Engineer: The target is the protein component of ribonuclease P from Bacillota: MKKAYRIKKADEFTEIIKNRQFYKSKGIILYVRKRKEDIPRVGITVKKKIGNAVVRNKVKRQVRMMVQEIYSFEEDFDSILLIREDYLENDYKNNKNNLERIVKQVRIKK

The starting binder is a 123-residue nanobody: EVQLVESGGGVVQPGGSLRLSCAASGFDVDDDFSYWYRQAAGIERELIASIIDDGTIGYVDSVKGRFTISRDNSENTMYLQMNSLRAEDTGLYYCASYIISVSGNSFSQAEYWGQGTLVTVSS

In silico complex, binder last:
Amino acid sequence: MKKAYRIKKADEFTEIIKNRQFYKSKGIILYVRKRKEDIPRVGITVKKKIGNAVVRNKVKRQVRMMVQEIYSFEEDFDSILLIREDYLENDYKNNKNNLERIVKQVRIKK
Amino acid sequence: EVQLVESGGGVVQPGGSLRLSCAASGFDVDDDFSYWYRQAAGIERELIASIIDDGTIGYVDSVKGRFTISRDNSENTMYLQMNSLRAEDTGLYYCASYIISVSGNSFSQAEYWGQGTLVTVSS
Repeated sequence: MKKAYRIKKADEFTEIIKNRQFYKSKGIILYVRKRKEDIPRVGITVKKKIGNAVVRNKVKRQVRMMVQEIYSFEEDFDSILLIREDYLENDYKNNKNNLERIVKQVRIKK
Repeated sequence: EVQLVESGGGVVQPGGSLRLSCAASGFDVDDDFSYWYRQAAGIERELIASIIDDGTIGYVDSVKGRFTISRDNSENTMYLQMNSLRAEDTGLYYCASYIISVSGNSFSQAEYWGQGTLVTVSS
């Protein structure tokens, strides 16, 4: 995922999470808001209970790969992907399928 | 069960420094989103600094370069180091955390606040 699409500021994370529009699946919660810039922004946060720093970094890399495969980067919403502990109960393919399903459910109010 | 307790406020001269602490219980400061807010008399609370689970930090422009947010995960405590204090920094300082809890089928999210610690900058 290119750096231009990554959320880099803590207040951006907070604003999206506090918007409270979210979609749940096993392992992944997707928070969204109406896109604020010309391109969609994507952030990833991994709950500490999933594992140690090595595990969490591996999970982040996997999720960035899923985002690259699923997003067109023309979406009308910004995203925070919260990865919870039961993510590890599925393999990569199942987690990717779950993410793709919930991304396709997103509807932004005008 | 979630508690946030601020400390370290006091009276200081302009140009001085203070270090605020926010001791947390009931959650891990490095697993959720945490903030410092301040409230001057007659003004709404304003966000001044934030730190999220991966250590990404944000500041409002009025405190950039003067204030530093940090945390000590072993003590489950968040800090705000305030340098070059000005009269307009006077106010009640709060720590707050936005906590997302997932347990089995349960999912909840809530914001928690401390009681505040007073900072007075006067000559």

Where do they meet?

Analyst: On a lysine-rich surface of helices, strands and loops. The binder's CDR1 aspartates pair with target Lys47 and Lys48, while CDR2 reaches target Ala10, Phe13, Thr45 and Lys60. CDR3 covers a more hydrophobic patch around target Ile17, Phe22 and Tyr31. Numbering runs sequentially along each chain, without an antibody scheme. Every structure and effect described here is computed rather than measured.

Engineer: The first round is D28Q/Y98F. Does it improve binding?

Analyst: No, it is a predicted regression. In the starting binder, Asp28 in CDR1 forms a salt bridge with target Lys48. Tyr98 in CDR3 lies against target Ile17, Lys18 and Arg20, hydrogen-bonding to the last. The mutations remove a charge and a hydroxyl, but the variant cannot be placed reliably on the target, so contacts cannot tell us which matters. The starting design remains the current lead.

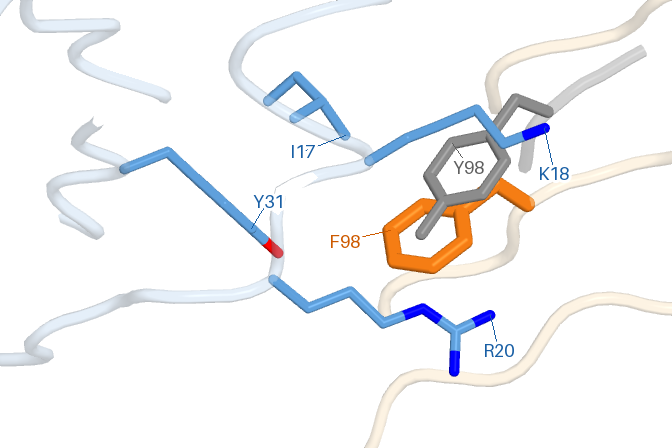
Y98F is shown with the old side chain in gray, the new one in orange, and target Ile17, Lys18, Arg20 and Tyr31 in blue. These views use one predicted model apiece and draw its polar contacts as dashes; some don't hold up in repeat predictions, and the text doesn't count them.

Engineer: After D53P, how well does the nanobody bind?

Analyst: Better than before, by prediction. Asp53 in CDR2 hydrogen-bonds to target Thr45, whereas proline only grazes the target from Thr45 to Lys48. Binder Asp31 gains a salt bridge with target Lys49, though it loses a backbone hydrogen bond to Lys47. Proline restricts the backbone, so it may favor a loop shape that suits the site. D53P is carried forward.

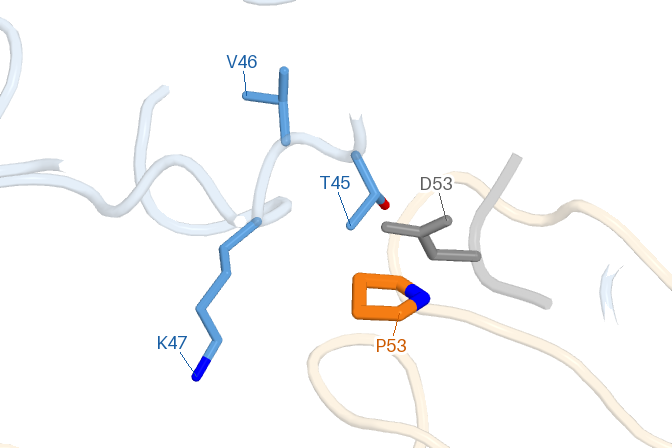
D53P is shown with target Thr45, Val46 and Lys47.

Engineer: Is Y98F/S106R stronger or weaker than the current lead?

Analyst: Stronger, as modelled, and both mutations stay. In the lead, binder Tyr98 touches target Ile17 and hydrogen-bonds to Arg20. Phenylalanine gives up that bond but rests against target Ile17, Lys18 and Arg20. Hydrogen bonds also appear from binder Asp31, Asp54 and Gln109 to target Lys47, Thr45 and the Arg20 backbone, respectively. CDR3 position 106 makes no lasting contact as either residue. The ring may seat better without its hydroxyl, but neither mutation can be credited alone.

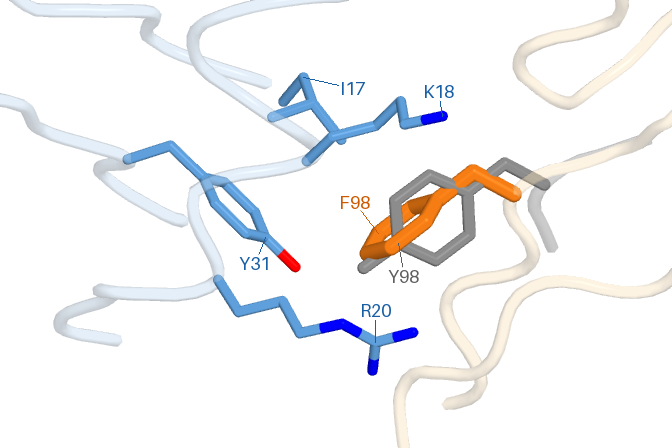
Y98F is shown with target Ile17, Lys18, Arg20 and Tyr31.

Engineer: Does D54V make it a weaker binder?

Analyst: Yes, it is predicted to be weaker. Asp54 in CDR2 hydrogen-bonds to target Thr45 and forms a salt bridge with Lys60. Valine can do neither and leans on target Val46 instead. That hydrophobic contact seems a poor exchange for a well-placed carboxylate, so aspartate stays.

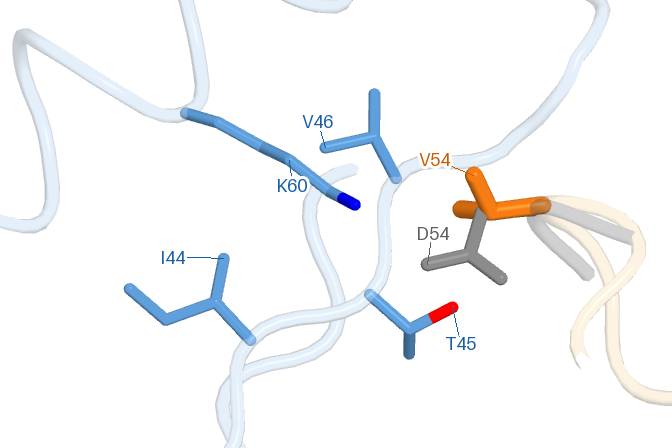
D54V is shown with target Ile44, Thr45, Val46 and Lys60.

Engineer: Does I100V improve complementarity at the interface?

Analyst: No, computed binding worsens. Ile100 in CDR3 sits against target Tyr31. The shorter valine instead touches target Leu82 and makes a backbone hydrogen bond to Lys47, while binder Gln109 loses its hold on target Arg20. Trimming the side chain may shift how the loop settles. The lead keeps isoleucine.

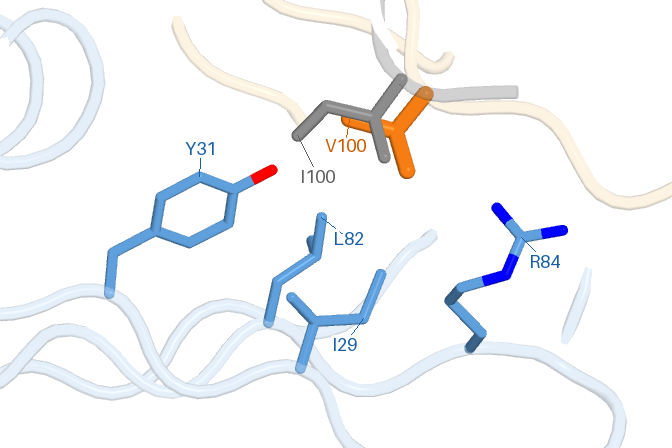
I100V is shown with target Ile29, Tyr31, Leu82 and Arg84.

Engineer: In what direction, if any, does Y35H move binding?

Analyst: Predicted binding stays about where it is. Either ring at this CDR1 position rests on target Thr14, which suggests that histidine can do the same job. Binder Asp32 loses its salt bridge with target Lys47 at no evident net cost. With nothing gained, the lead retains Tyr35.

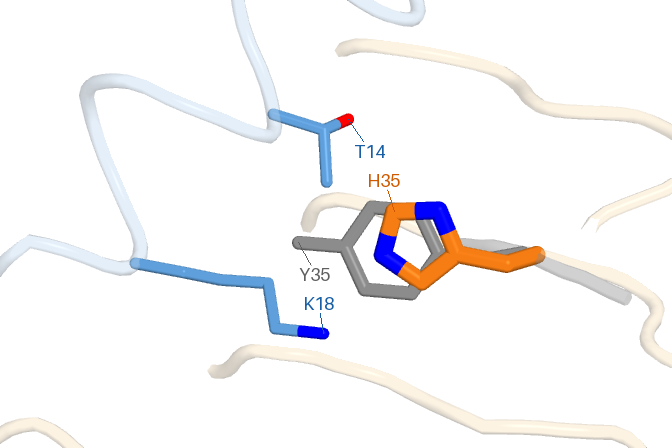
Y35H is shown with target Thr14 and Lys18.

Engineer: Does I100L represent an improvement?

Analyst: No, the prediction is a large regression, and it is dropped. Isoleucine's contact with target Tyr31 gives way to a leucine that only brushes Tyr31 and Leu82. Binder Gln109 again loses its bond to the target Arg20 backbone. Leucine matches isoleucine in size but branches farther from the backbone, so exact shape appears to matter here.

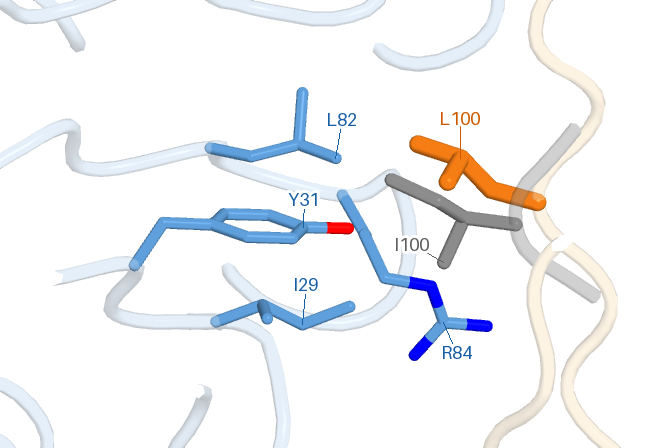
I100L is shown with target Ile29, Tyr31, Leu82 and Arg84.

Engineer: How well does it bind after Q109Y?

Analyst: Much less well, by prediction. Gln109 in CDR3 fits against target Arg20, Phe22 and Tyr31, hydrogen-bonding to Tyr31 and the Arg20 backbone. Tyrosine keeps only the packing against Arg20, and binder Phe98 loses contact with target Ile17 and Arg20. The bulky ring probably cannot reproduce the amide's bonds and disturbs its neighbor too. Glutamine stays.

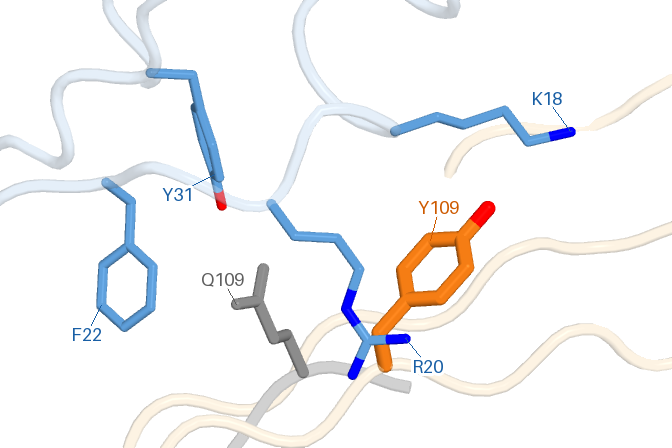
Q109Y is shown with target Lys18, Arg20, Phe22 and Tyr31.

Engineer: Is S50R stronger or weaker than the current lead?

Analyst: Weaker, as computed, so it is left behind. Ser50 in CDR2 just skims target Ala10, Asp11 and Thr14. Arginine presses against Ala10 and Asp11 but forms no salt bridge. The contacts do not explain the loss, though extra bulk or positive charge facing a basic protein could contribute.

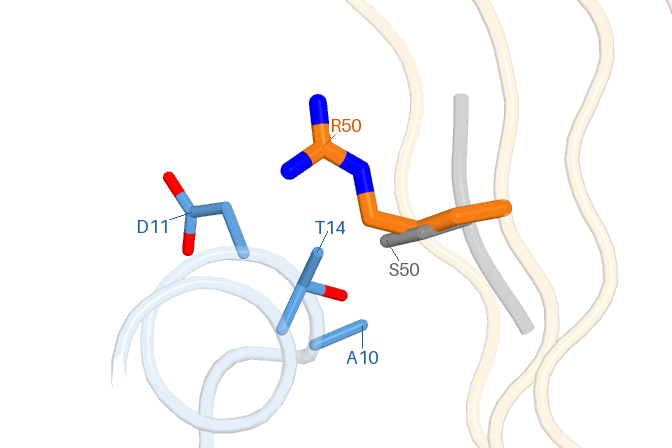
S50R is shown with target Ala10, Asp11 and Thr14.

Engineer: This round is S34T/F98Y. Does it weaken binding?

Analyst: Yes, predicted binding is weaker, and neither mutation is kept. CDR1 position 34 has no stable target contact before or after. At binder position 98, tyrosine still touches target Ile17 and Lys18 but trades packing against Arg20 for a hydrogen bond. Binder Gln109 loses its bond to that arginine's backbone. The hydroxyl may unsettle this corner, although threonine could also act within the nanobody.

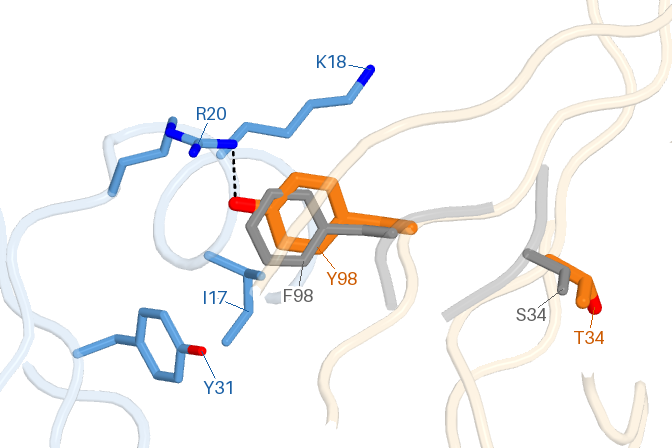
S34T/F98Y is shown with target Ile17, Lys18, Arg20 and Tyr31.

Engineer: Does Q109N improve the fit?

Analyst: No, modelled binding worsens, and the lead is unchanged. Asparagine preserves the hydrogen bond to target Tyr31 but loses the bond to the Arg20 backbone and the packing against Arg20, Phe22 and Tyr31. It carries the same amide on a chain one carbon shorter, which points to reach as the missing property.

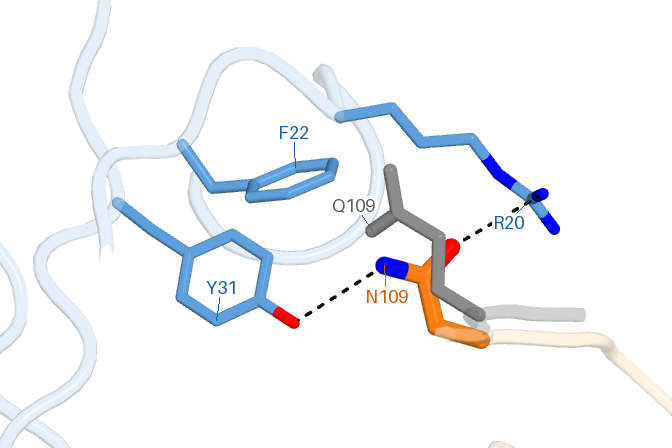
Q109N is shown with target Arg20, Phe22 and Tyr31.

Engineer: Which way, if any, does G58Y move binding?

Analyst: Downward, in the prediction. Gly58 in CDR2 hardly reaches target Ala10, while tyrosine lies against Ala10 and Asp11. However, binder Asp54 loses its hydrogen bond to target Thr45, as does binder Gln109 to the target Arg20 backbone. The added ring may nudge the nanobody out of position. Glycine is retained.

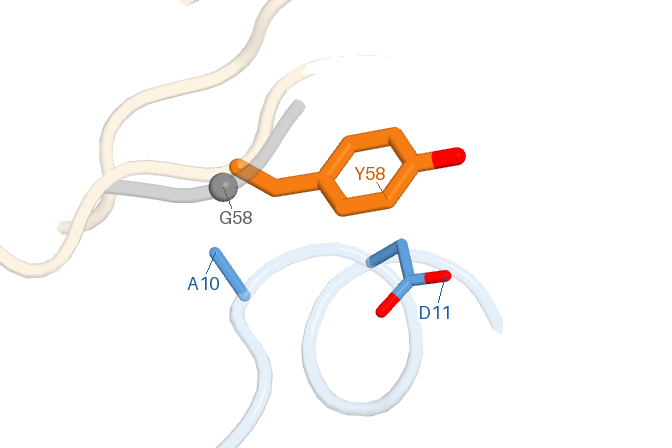
G58Y is shown with target Ala10 and Asp11.

Engineer: Is F98Y/Q109S an improvement?

Analyst: No, it is a large computed regression and is discarded. Serine keeps none of glutamine's contacts with target Arg20, Phe22 and Tyr31. Binder Tyr98 touches target Ile17 and Arg20 but no longer Lys18. A new salt bridge from binder Glu111 to target Arg20 does not make up the difference. Losing glutamine probably matters, given the earlier rounds, but the mutations' shares cannot be separated.

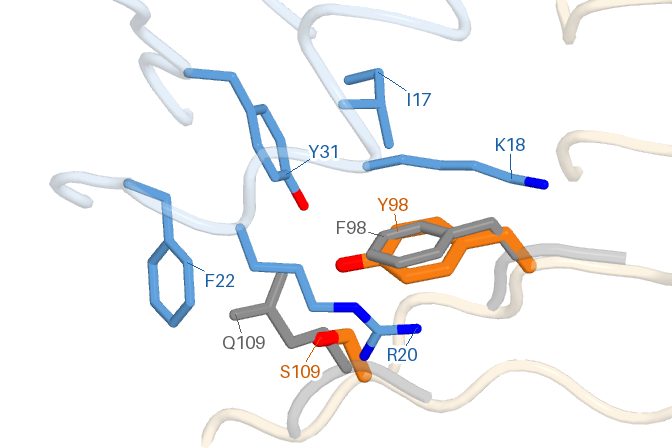
F98Y/Q109S is shown with target Ile17, Lys18, Arg20, Phe22 and Tyr31.

Engineer: After F107Y, how well does it bind?

Analyst: It is expected to bind less well. Phe107 in CDR3 rests on target Phe22 and Lys24. Tyrosine keeps those contacts, reaches target Ile29 and hydrogen-bonds to Tyr31. Across the interface, though, target Lys47 loses a backbone hydrogen bond with binder Asp31 and a salt bridge with binder Asp32. The local gains may strain the overall fit, and phenylalanine stays.

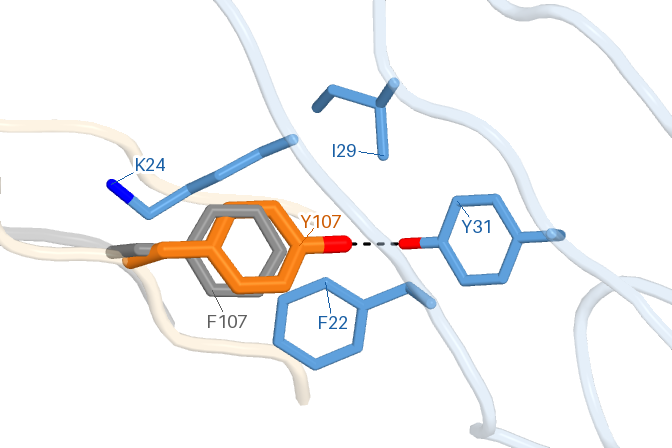
F107Y is shown with target Phe22, Lys24, Ile29 and Tyr31.

Engineer: Is V102I/F107Y stronger or weaker than the current lead?

Analyst: Weaker, by prediction, so neither is adopted. CDR3 position 102 touches target Arg84 as valine or isoleucine, and binder Tyr107 again adds contacts with target Ile29 and Tyr31. This time the bonds to target Lys47 survive, so their loss cannot account for both results. The contacts leave this one unexplained.

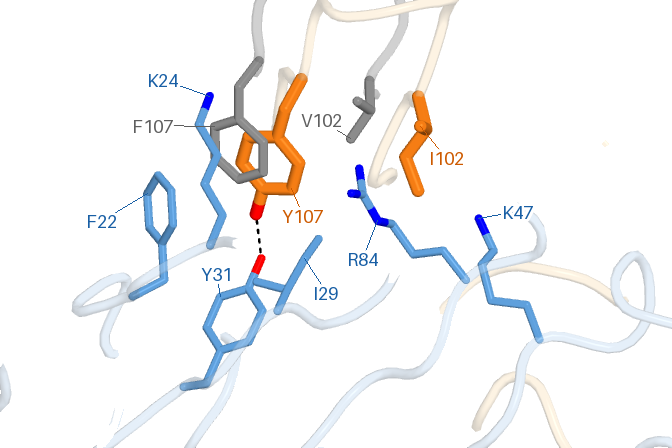
V102I/F107Y is shown with target Phe22, Lys24, Ile29, Tyr31, Lys47 and Arg84.

Engineer: Does F107W make it a weaker binder?

Analyst: Yes, weaker as modelled, and the lead stands. Tryptophan keeps the contacts with target Phe22 and Lys24 and adds Ile29, so no lost contact explains it. Tyrosine and tryptophan are both larger than phenylalanine and carry a polar group, and this spot may prefer a plain ring.

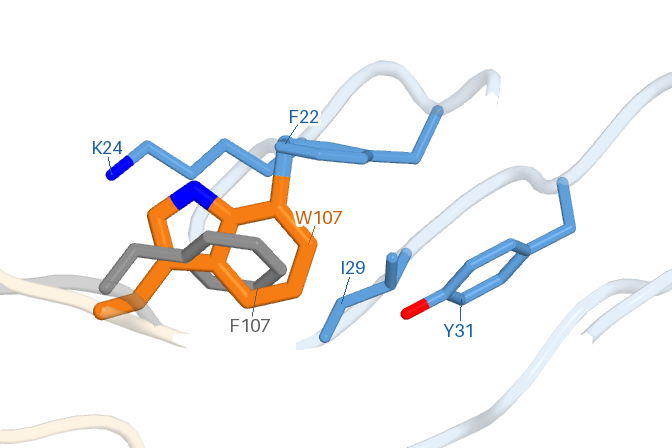
F107W is shown with target Phe22, Lys24, Ile29 and Tyr31.

Engineer: Does D32N improve complementarity?

Analyst: Yes, predicted binding improves, and D32N joins the lead. Asp32 in CDR1 forms a salt bridge with target Lys47, which neutral asparagine only grazes, so the contacts alone do not explain the gain. Binder Asp31 already pairs with that lysine, and removing a neighboring charge may ease repulsion within this very acidic loop.

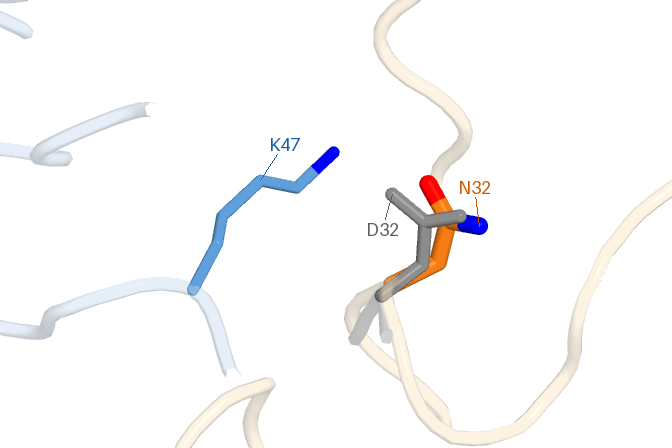
D32N is shown with target Lys47.

Engineer: In what direction, if any, does D28S move binding?

Analyst: Computed binding holds roughly level. Binder Asp28 now forms a salt bridge with target Lys49, whereas serine makes no lasting contact. The hydrogen bond from framework Tyr37 to target Lys18 also disappears. These interactions may add little, as is common where water competes for polar groups. The lead keeps Asp28.

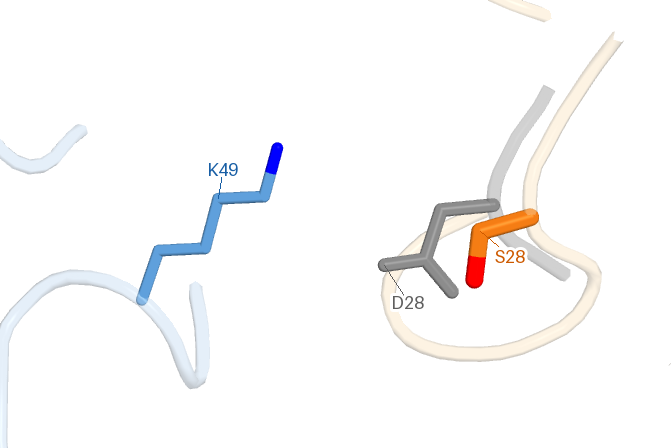
D28S is shown with target Lys49.

Engineer: Which design comes out best overall?

Analyst: The one carrying D32N/D53P/Y98F/S106R. It is predicted to bind far better than the start, with a confidently modelled interface. Its sequence is: EVQLVESGGGVVQPGGSLRLSCAASGFDVDDNFSYWYRQAAGIERELIASIIPDGTIGYVDSVKGRFTISRDNSENTMYLQMNSLRAEDTGLYYCASFIISVSGNRFSQAEYWGQGTLVTVSS

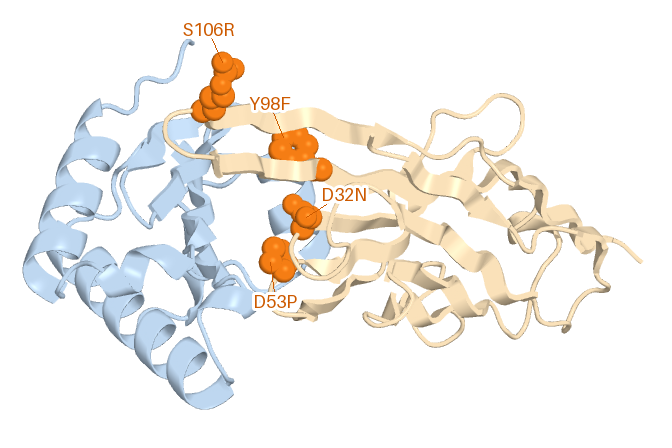
The whole final complex is shown with the target in pale blue, the binder in pale orange and the side chains that differ from the start as orange spheres.

Engineer: What does this target want from a binder?

Analyst: The predictions favor a closely fitted CDR3 over target Ile17, Arg20, Phe22 and Tyr31. Binder position 109 does best with glutamine's amide and reach, position 100 with isoleucine's shape, and position 107 with phenylalanine's plain ring. Phenylalanine also seems preferred at 98, though it never changes alone.

Against the target's lysines, they favor selectively placed acids: binder Asp54 facing target Thr45 and Lys60, with binder Asp30 and Asp31, both unvaried, meeting target Lys48 and Lys47. Beside these, neutral Asn32 and rigid Pro53 do better than aspartate. Binder positions 28 and 35 tolerate serine and histidine, respectively.

They disfavor bulky residues at binder positions 50 and 58, larger rings at 107, valine at 54, and even conservative swaps at 100 or 109. Several variants gain contacts yet lose predicted binding, so a new contact should be weighed against the fit of the whole interface.